# An antibody Fv against the Toprim domain of RecR

The target was the Toprim domain of RecR, a recombinational DNA repair protein, from Pelodictyon phaeoclathratiforme. The site was a largely helical surface with adjoining loops, where nonpolar and charged side chains lay side by side.

Target sequence: SVICVVESPVDMLAFEKTGHYKGLYHVLHGVISPLDGIGPDDIKVRELLLRFTMPQSPAVREVVLALNPTIEGETTALYLSKLLKPLGIHVTKIARGIP

Starting Fv: VH: QVQLVQSGAEVKKPGASVKVSCKAFGYTFTDSIIHWVRQAPGQGLEWVGWIFPKNGVTNYAQKFQGRVTMTRDTSISTAYMELSRLRSDDTAVYYCARESEDLSKGLALVYWGQGTMVTVSS VL: DIQMTQSPSSVSASVGDRVTIACRASQSIIIFLNWYQQRPGKAPQLLIYAAKKLYSGVPSRFSGSGSGTDFTLTINSLQPEDFATYYCQQVYSLSPTFGGGTKLEIK

The predicted pose of the binder on its target:
């Protein structure tokens, strides 16, 4: 009952190859970038949030943020934490590629 | 005690610039985003932008893009908002505000400065 | 930008009344709505976050409801200190916009 959030399908595959994670994934297909005008509706943030607010999805209450260690990844992680925590979701941040 | 203390009132001519400061006390300055919100006399609250002091990343309301610059000096725990090419309709009280340290409070602005009146008149 | 529309813009009421203030978003903001109270000459103060959760120290006569695009703030049994202006704010997007405000005046 854990969802691992990654930036791209390539990142998901890299994380899967570690063999240490057996849970679900959510692929954002991008990062939050205020400079570039990229917000939550430009990537798959709304879809992630709706997984926790739909009546049929009460089983998953933990999110692992496995974003890249970049300014954009840090910004995305901070932003997602601020949206997920009010929903009662336990949020853990890890460096991308942690086996 | 978390406290935000802003610089004093300013009177400016149209076309000038103003720089308002917001000094933070009682917490680690780099840990929380600072927002700037203004309120023209008799009007509602208007979000101007935010800055994350840790890395200097900013986001501005489209209306102010190109006229506002938000900066910070982490050595003195101070955020700044500079608004250029002032017009009479920029007359307002400008507030700095900090988000809650408890992320479960969801981007809520729980600590506010006292406000800085900026008057733009010819 | 997500536009927030508040109604009514003002309301007159008496101590003890029940008052309801509406806030509508131009697109779904899920539950990411805050309510603030601002007394004359003072900075705004947070009342409610996440649409319905009361901030610490806020009296239980305040309540919030709604999700998606339509939200309400309700004050049960109005007290003299409640005469102020109330603002909603969406905090879903990177540019967290405010509603136009609702001024609550004593009758």
């Amino acid at each position: 009952s854990v969802i691992c959030v990654v930036e791209s399908p390539v990142d998901m595959l890299a994380f899967e190859k570690t063999g240490h994670y057996k849970g679900l994934y959510h692929v954002l297909h991008g990062v939050i970038s205020p400079l570039d005008g990229i917000g939550p509706d430009d990537i798959k943030v709304r879809e992630l949030l709706l997984r926790f607010t739909m009546p049929q999805s009460p089983a998953v209450r933990e999110v692992v943020l496995a974003l890249n260690p970049t300014i954009e990844g840090e910004t995305t992680a901070l932003y997602l934490s601020k949206l997920l925590k009010p929903l009662g979701i336990h949020v853990t941040k890890i460096a991308r590629g942690i086996p | 005690q978390v406290q935000l203390v802003q610089s004093g009132a300013e009177v400016k001519k149209p076309g000038a610039s103003v720089k308002v400061s917001c000094k933070a006390f009682g917490y680690t300055f780099t840990d929380s985003i600072i927002h700037w919100v203004r309120q023209a006399p008799g009007q509602g609250l208007e979000w101007v932008g935010w800055i994350f002091p840790k890395n200097g990343v900013t986001n501005y309301a489209q209306k102010f893009q190109g006229r506002v610059t938000m900066t910070r000096d982490t050595s003195i725990s101070t955020a700044y908002m500079e608004l250029s090419r002032l017009r009479s309709d920029d007359t307002a009280v400008y507030y700095c505000a900090r988000e809650s340290e408890d992320l479960s409070k969801g981007l809520a602005l729980v600590y506010w400065g006292q406000g800085t009146m900026v008057t733009v008149s010819s | 930008d997500i536009q927030m529309t508040q109604s009514p813009s003002s309301v007159s009421a008496s101590v003890g009344d029940r008052v309801t203030i509406a806030c509508r978003a131009s697109q779904s903001i899920i539950i990411f709505l805050n309510w603030y109270q601002q007394r004359p000459g003072k900075a705004p103060q947070l009342l409610i976050y996440a649409a319905k959760k009361l901030y610490s120290g806020v009296p239980s006569r305040f309540s919030g409801s709604g999700s998606g695009t339509d939200f309400t703030l309700t004050i049960n049994s109005l007290q003299p200190e409640d005469f102020a202006t109330y603002y909603c704010q969406q905090v879903y997007s990177l540019s967290p916009t405010f509603g136009g405000g609702t001024k609550l005046e004593i009758k």

All structures and outcomes here were computed from predicted complexes, not measured. Numbering runs sequentially along each chain and follows no antibody scheme. Each design was made from, and compared with, the best one so far, called the reference.

## The light-chain loops and CDR-H3

The first design combined light I31M and L94W. Light Ile31 had rested on target Leu87, and light Leu94 on target Ile32, Pro34, Gly39 and Tyr79. Predicted association was strongly disfavored relative to the reference. No reliable pose emerged, so neither edit could be singled out, although tryptophan may have been too bulky for the leucine's place.

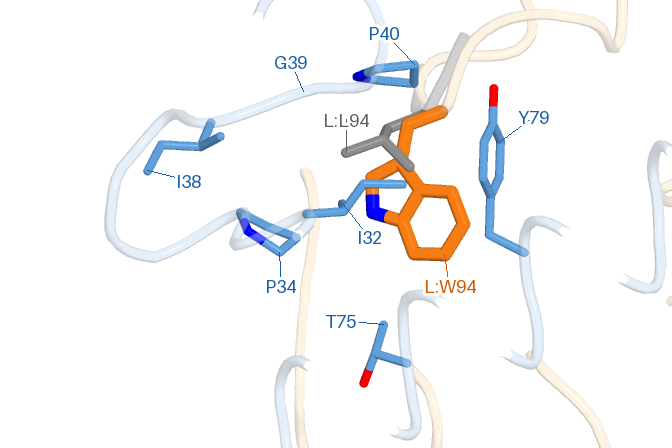
Light L94W, with the old side chain gray, the new one orange, and target residues including Ile32, Pro34 and Tyr79 blue. Throughout, dashed lines are the polar contacts of just the one model drawn; the text counts only contacts that most of the models share.

Light F32W and S93T came next. Light Phe32 had packed against target Leu49, Leu83 and Leu87, while light Ser93 grazed target Pro40 and Tyr79. The pair was predicted to make a much looser binder. Its placement was uncertain, leaving crowding of the leucine patch by the larger ring as only a possibility.

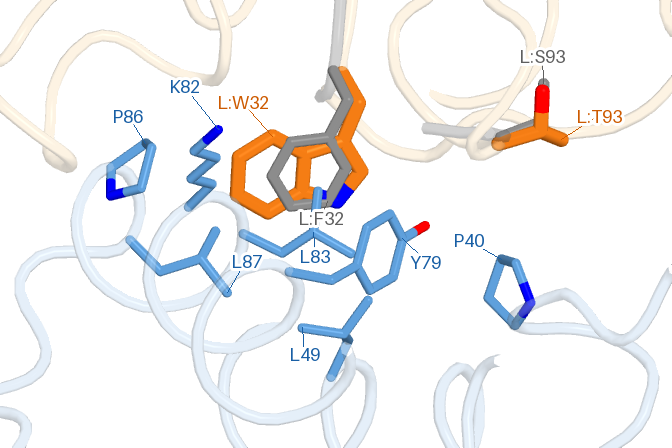
Light F32W and S93T, overlaid on the reference pose near target Leu49, Tyr79, Leu83 and Leu87.

Heavy S104Y replaced a CDR-H3 serine that had brushed target Lys85 and Pro86. The swap was expected to leave a weaker binder. The tyrosine did pack against Lys85, which suggested that accommodating a large ring here cost more than the added contact returned.

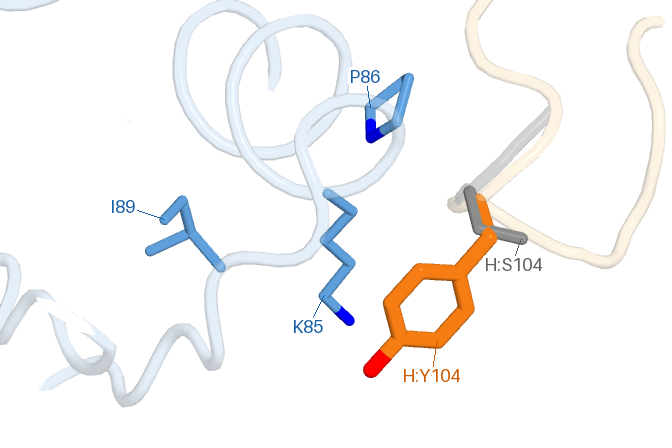
Heavy S104Y beside target Lys85, Pro86 and Ile89.

Heavy F52H and light F32R altered two phenylalanines, the first lying on target Leu78 and the second on the target's leucine patch. The modelled complex appeared far less stable than the reference and had no trustworthy pose. Both edits put polar groups where rings had met leucines, a plausible penalty that could not be divided between them.

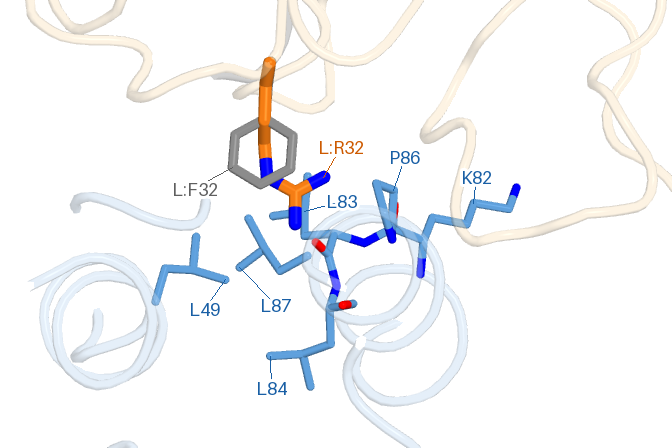
Light F32R, overlaid on the reference pose near target Leu49, Leu83 and Leu87.

## CDR-H2 and the salt bridge to target Lys82

Heavy F52W and N55Y were likewise made in the starting Fv. Heavy Phe52 had contacted target Leu78, and heavy Asn55 had only just reached target Ile71 and Glu74. Predicted association was favored, and this design became the reference. Heavy Trp52 spanned target Glu74, Thr75 and Leu78, while heavy Tyr55 packed against Ile71 and Glu74. The larger rings probably covered this helix face more fully, though their separate shares were unknown.

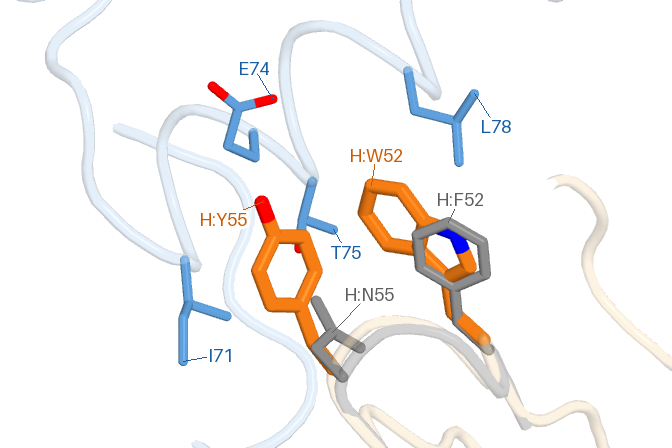
Heavy F52W and N55Y with target Ile71, Glu74, Thr75 and Leu78.

Heavy E99W and S104W placed two tryptophans in CDR-H3. Heavy Glu99 had formed a salt bridge with target Lys82, and heavy Ser104 had skimmed target Lys85 and Pro86. The prediction was a far looser binder, with no dependable placement. Loss of the charge pair, the added bulk or both could have been responsible.

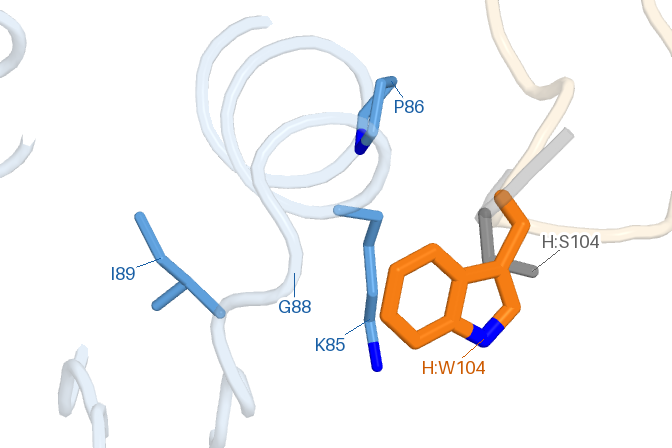
Heavy S104W near target Lys85, Pro86, Gly88 and Ile89.

Heavy V57T exchanged a methyl for a hydroxyl on a side chain that had leaned on target Pro34. The swap was expected to leave an about equally good binder, and it was not kept. The threonine gave up Pro34 and only grazed target Ile71, implying that the valine's contact contributed little.

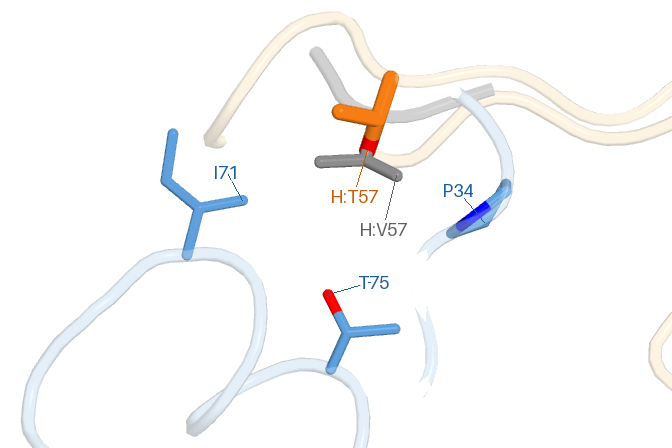
Heavy V57T among target Pro34, Ile71 and Thr75.

Heavy E99Q neutralized the partner of target Lys82, while light L94Y replaced a leucine then lying against target Ile32 and Tyr79. Carrying both, the computed complex appeared much less stable, and its geometry was unresolved. Glutamine resembles glutamate in shape but cannot form a salt bridge, so charge may have mattered; the tyrosine could equally have been too large.

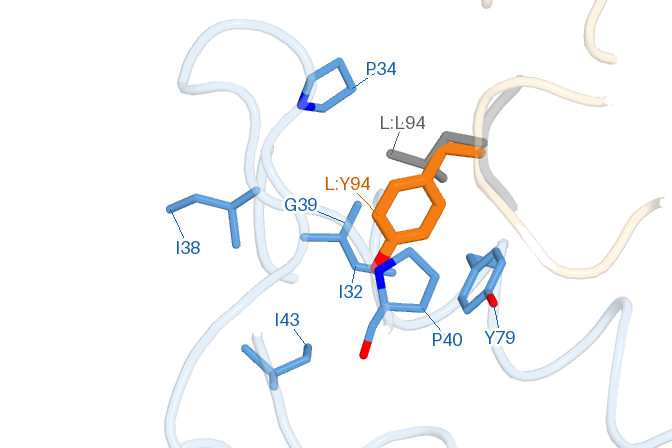
Light L94Y, overlaid on the reference pose near target Ile32, Pro40 and Tyr79.

Heavy Y55F removed the hydroxyl from the ring covering target Ile71 and Glu74. The complex was predicted to hold about as before, and the reference kept its tyrosine. Phenylalanine made the same contacts, so the ring seemed to matter more than its hydroxyl.

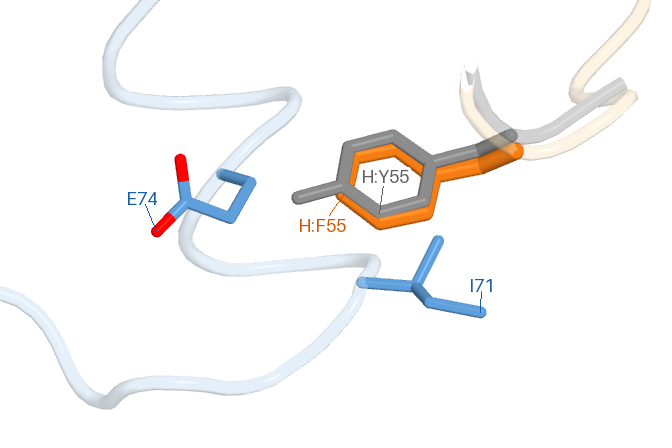
Heavy Y55F against target Ile71 and Glu74.

## CDR-H1 and CDR-H3

Heavy S32V changed a CDR-H1 residue that had made no persistent contact with the target. The modelled complex strengthened, and the edit was carried forward. Valine made no lasting contact either, but heavy Leu103 now reached target Leu78. The effect may have been indirect, through the seating of CDR-H3, though the contacts did not establish this.

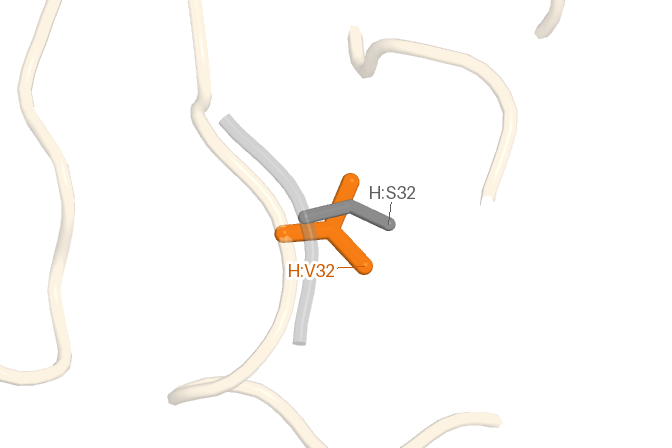
Heavy S32V, with no target residue close enough to be drawn.

Heavy S104W was then paired with G106E. In the new reference, heavy Ser104 had packed against target Lys85, and heavy Gly106 had lightly touched target Lys82 and Pro86. Computed association was strongly disfavored. Heavy Trp104 met target Lys85, Pro86 and Gly88, and heavy Glu106 lay against both lysines, forming a salt bridge with Lys85. Heavy Leu103, however, lost target Leu78 and Lys82, suggesting that the new contacts came at the price of a displaced loop.

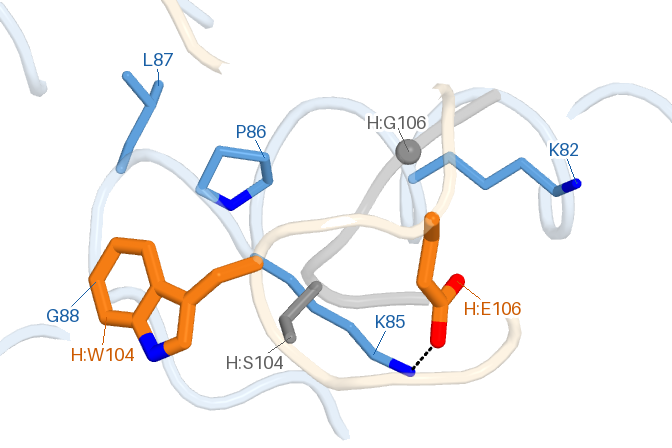
Heavy S104W and G106E near target Lys82, Lys85, Pro86 and Gly88.

Heavy L103V and light F32I shortened two nonpolar side chains. The leucine had touched target Leu78 and Lys82, and the phenylalanine target Leu83, Pro86 and Leu87. Together they were predicted to loosen binding greatly. Heavy Val103 met target Lys85 instead, heavy Ser104 lost that lysine, and light Ile32 retained only Leu83. The smaller, branched residues apparently lacked the necessary reach.

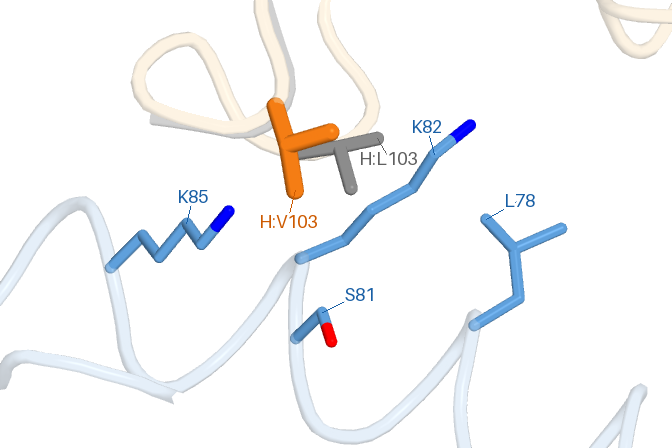
Heavy L103V beside target Leu78, Ser81, Lys82 and Lys85.

Heavy E99P and light I31P put prolines in place of the partners of target Lys82 and Leu87, respectively. The swaps were expected to leave a far weaker binder, and no convincing pose was found. Beyond removing the salt bridge, the edits may have distorted either loop, since proline restricts the backbone.

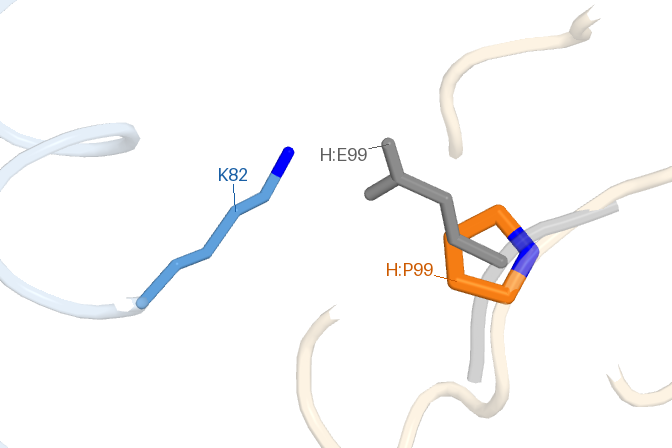
Heavy E99P, overlaid on the reference pose beside target Lys82.

## The light-chain side of the interface

Light I31Y introduced an aromatic ring where isoleucine had rested on target Leu87. The modelled complex appeared far less stable than the reference. The tyrosine scarcely reached Leu87, and although light Phe32 gained target Leu49, heavy Leu103 lost target Leu78 and heavy Ser104 lost target Lys85. A poor local fit seemed to have shifted contacts on both chains.

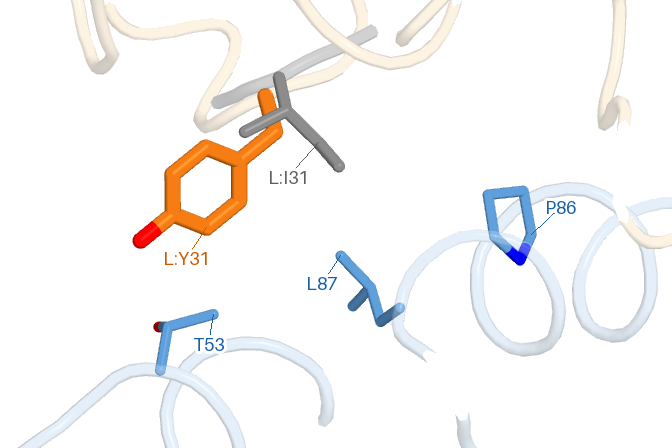
Light I31Y near target Thr53, Pro86 and Leu87.

Light K52N and L94I combined edits in CDR-L2 and CDR-L3. The lysine had lacked any stable target contact, while the leucine had lain against target Ile32 and Tyr79. The complex was predicted to strengthen, and both edits were kept. Light Asn52 also made no regular contact, whereas light Ile94 held the leucine's partners and added target Pro40. Light Gln27 gained a hydrogen bond to target Arg46, while heavy Leu103 and Leu107 lost target Lys82 and heavy Ser104 lost target Lys85. Isoleucine's branching may have fitted better, but neither edit was tested alone.

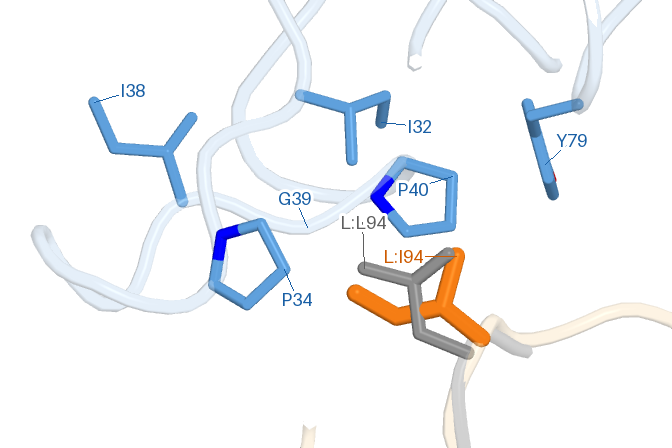
Light L94I among target Ile32, Pro34, Pro40 and Tyr79.

## The interface as a whole

That design was the best overall, carrying heavy S32V, F52W and N55Y with light K52N and L94I. It was predicted to bind far better than the starting Fv, and its interface was modelled with confidence.

Final Fv: VH: QVQLVQSGAEVKKPGASVKVSCKAFGYTFTDVIIHWVRQAPGQGLEWVGWIWPKYGVTNYAQKFQGRVTMTRDTSISTAYMELSRLRSDDTAVYYCARESEDLSKGLALVYWGQGTMVTVSS VL: DIQMTQSPSSVSASVGDRVTIACRASQSIIIFLNWYQQRPGKAPQLLIYAANKLYSGVPSRFSGSGSGTDFTLTINSLQPEDFATYYCQQVYSISPTFGGGTKLEIK

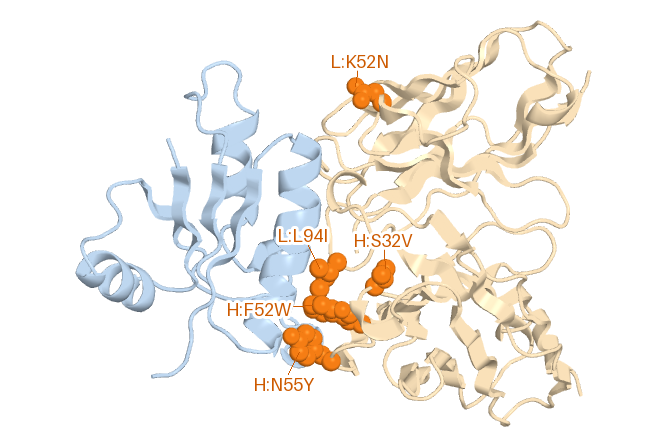
The whole final complex, with the target pale blue, the binder pale orange and side chains that differ from the start as orange spheres.

On the heavy chain, the predictions favored tryptophan at 52 together with an aromatic ring at 55, covering the target helix from Ile71 to Leu78. Tyrosine and phenylalanine served about equally at 55, as did valine and threonine at 57, and valine was preferred to serine at 32. The favored designs all kept heavy Glu99 opposite target Lys82 and leucine at heavy 103, though these were only ever changed alongside other residues.

On the light chain, the predictions favored Ile31 and Phe32 against the target's nonpolar patch around Leu83 and Leu87, and a branched aliphatic residue at 94 beside target Ile32 and Tyr79. Light Tyr92, never edited, supplied further packing and hydrogen bonds to target Asp41 and Tyr79.

Single edits argued against tyrosine at heavy 104 or light 31. Paired edits argued, less directly, against tryptophan at heavy 104, aromatics at light 94, replacing light Phe32 and removing the charge at heavy 99. Added contact was not enough by itself, particularly when the neighboring loops lost their packing.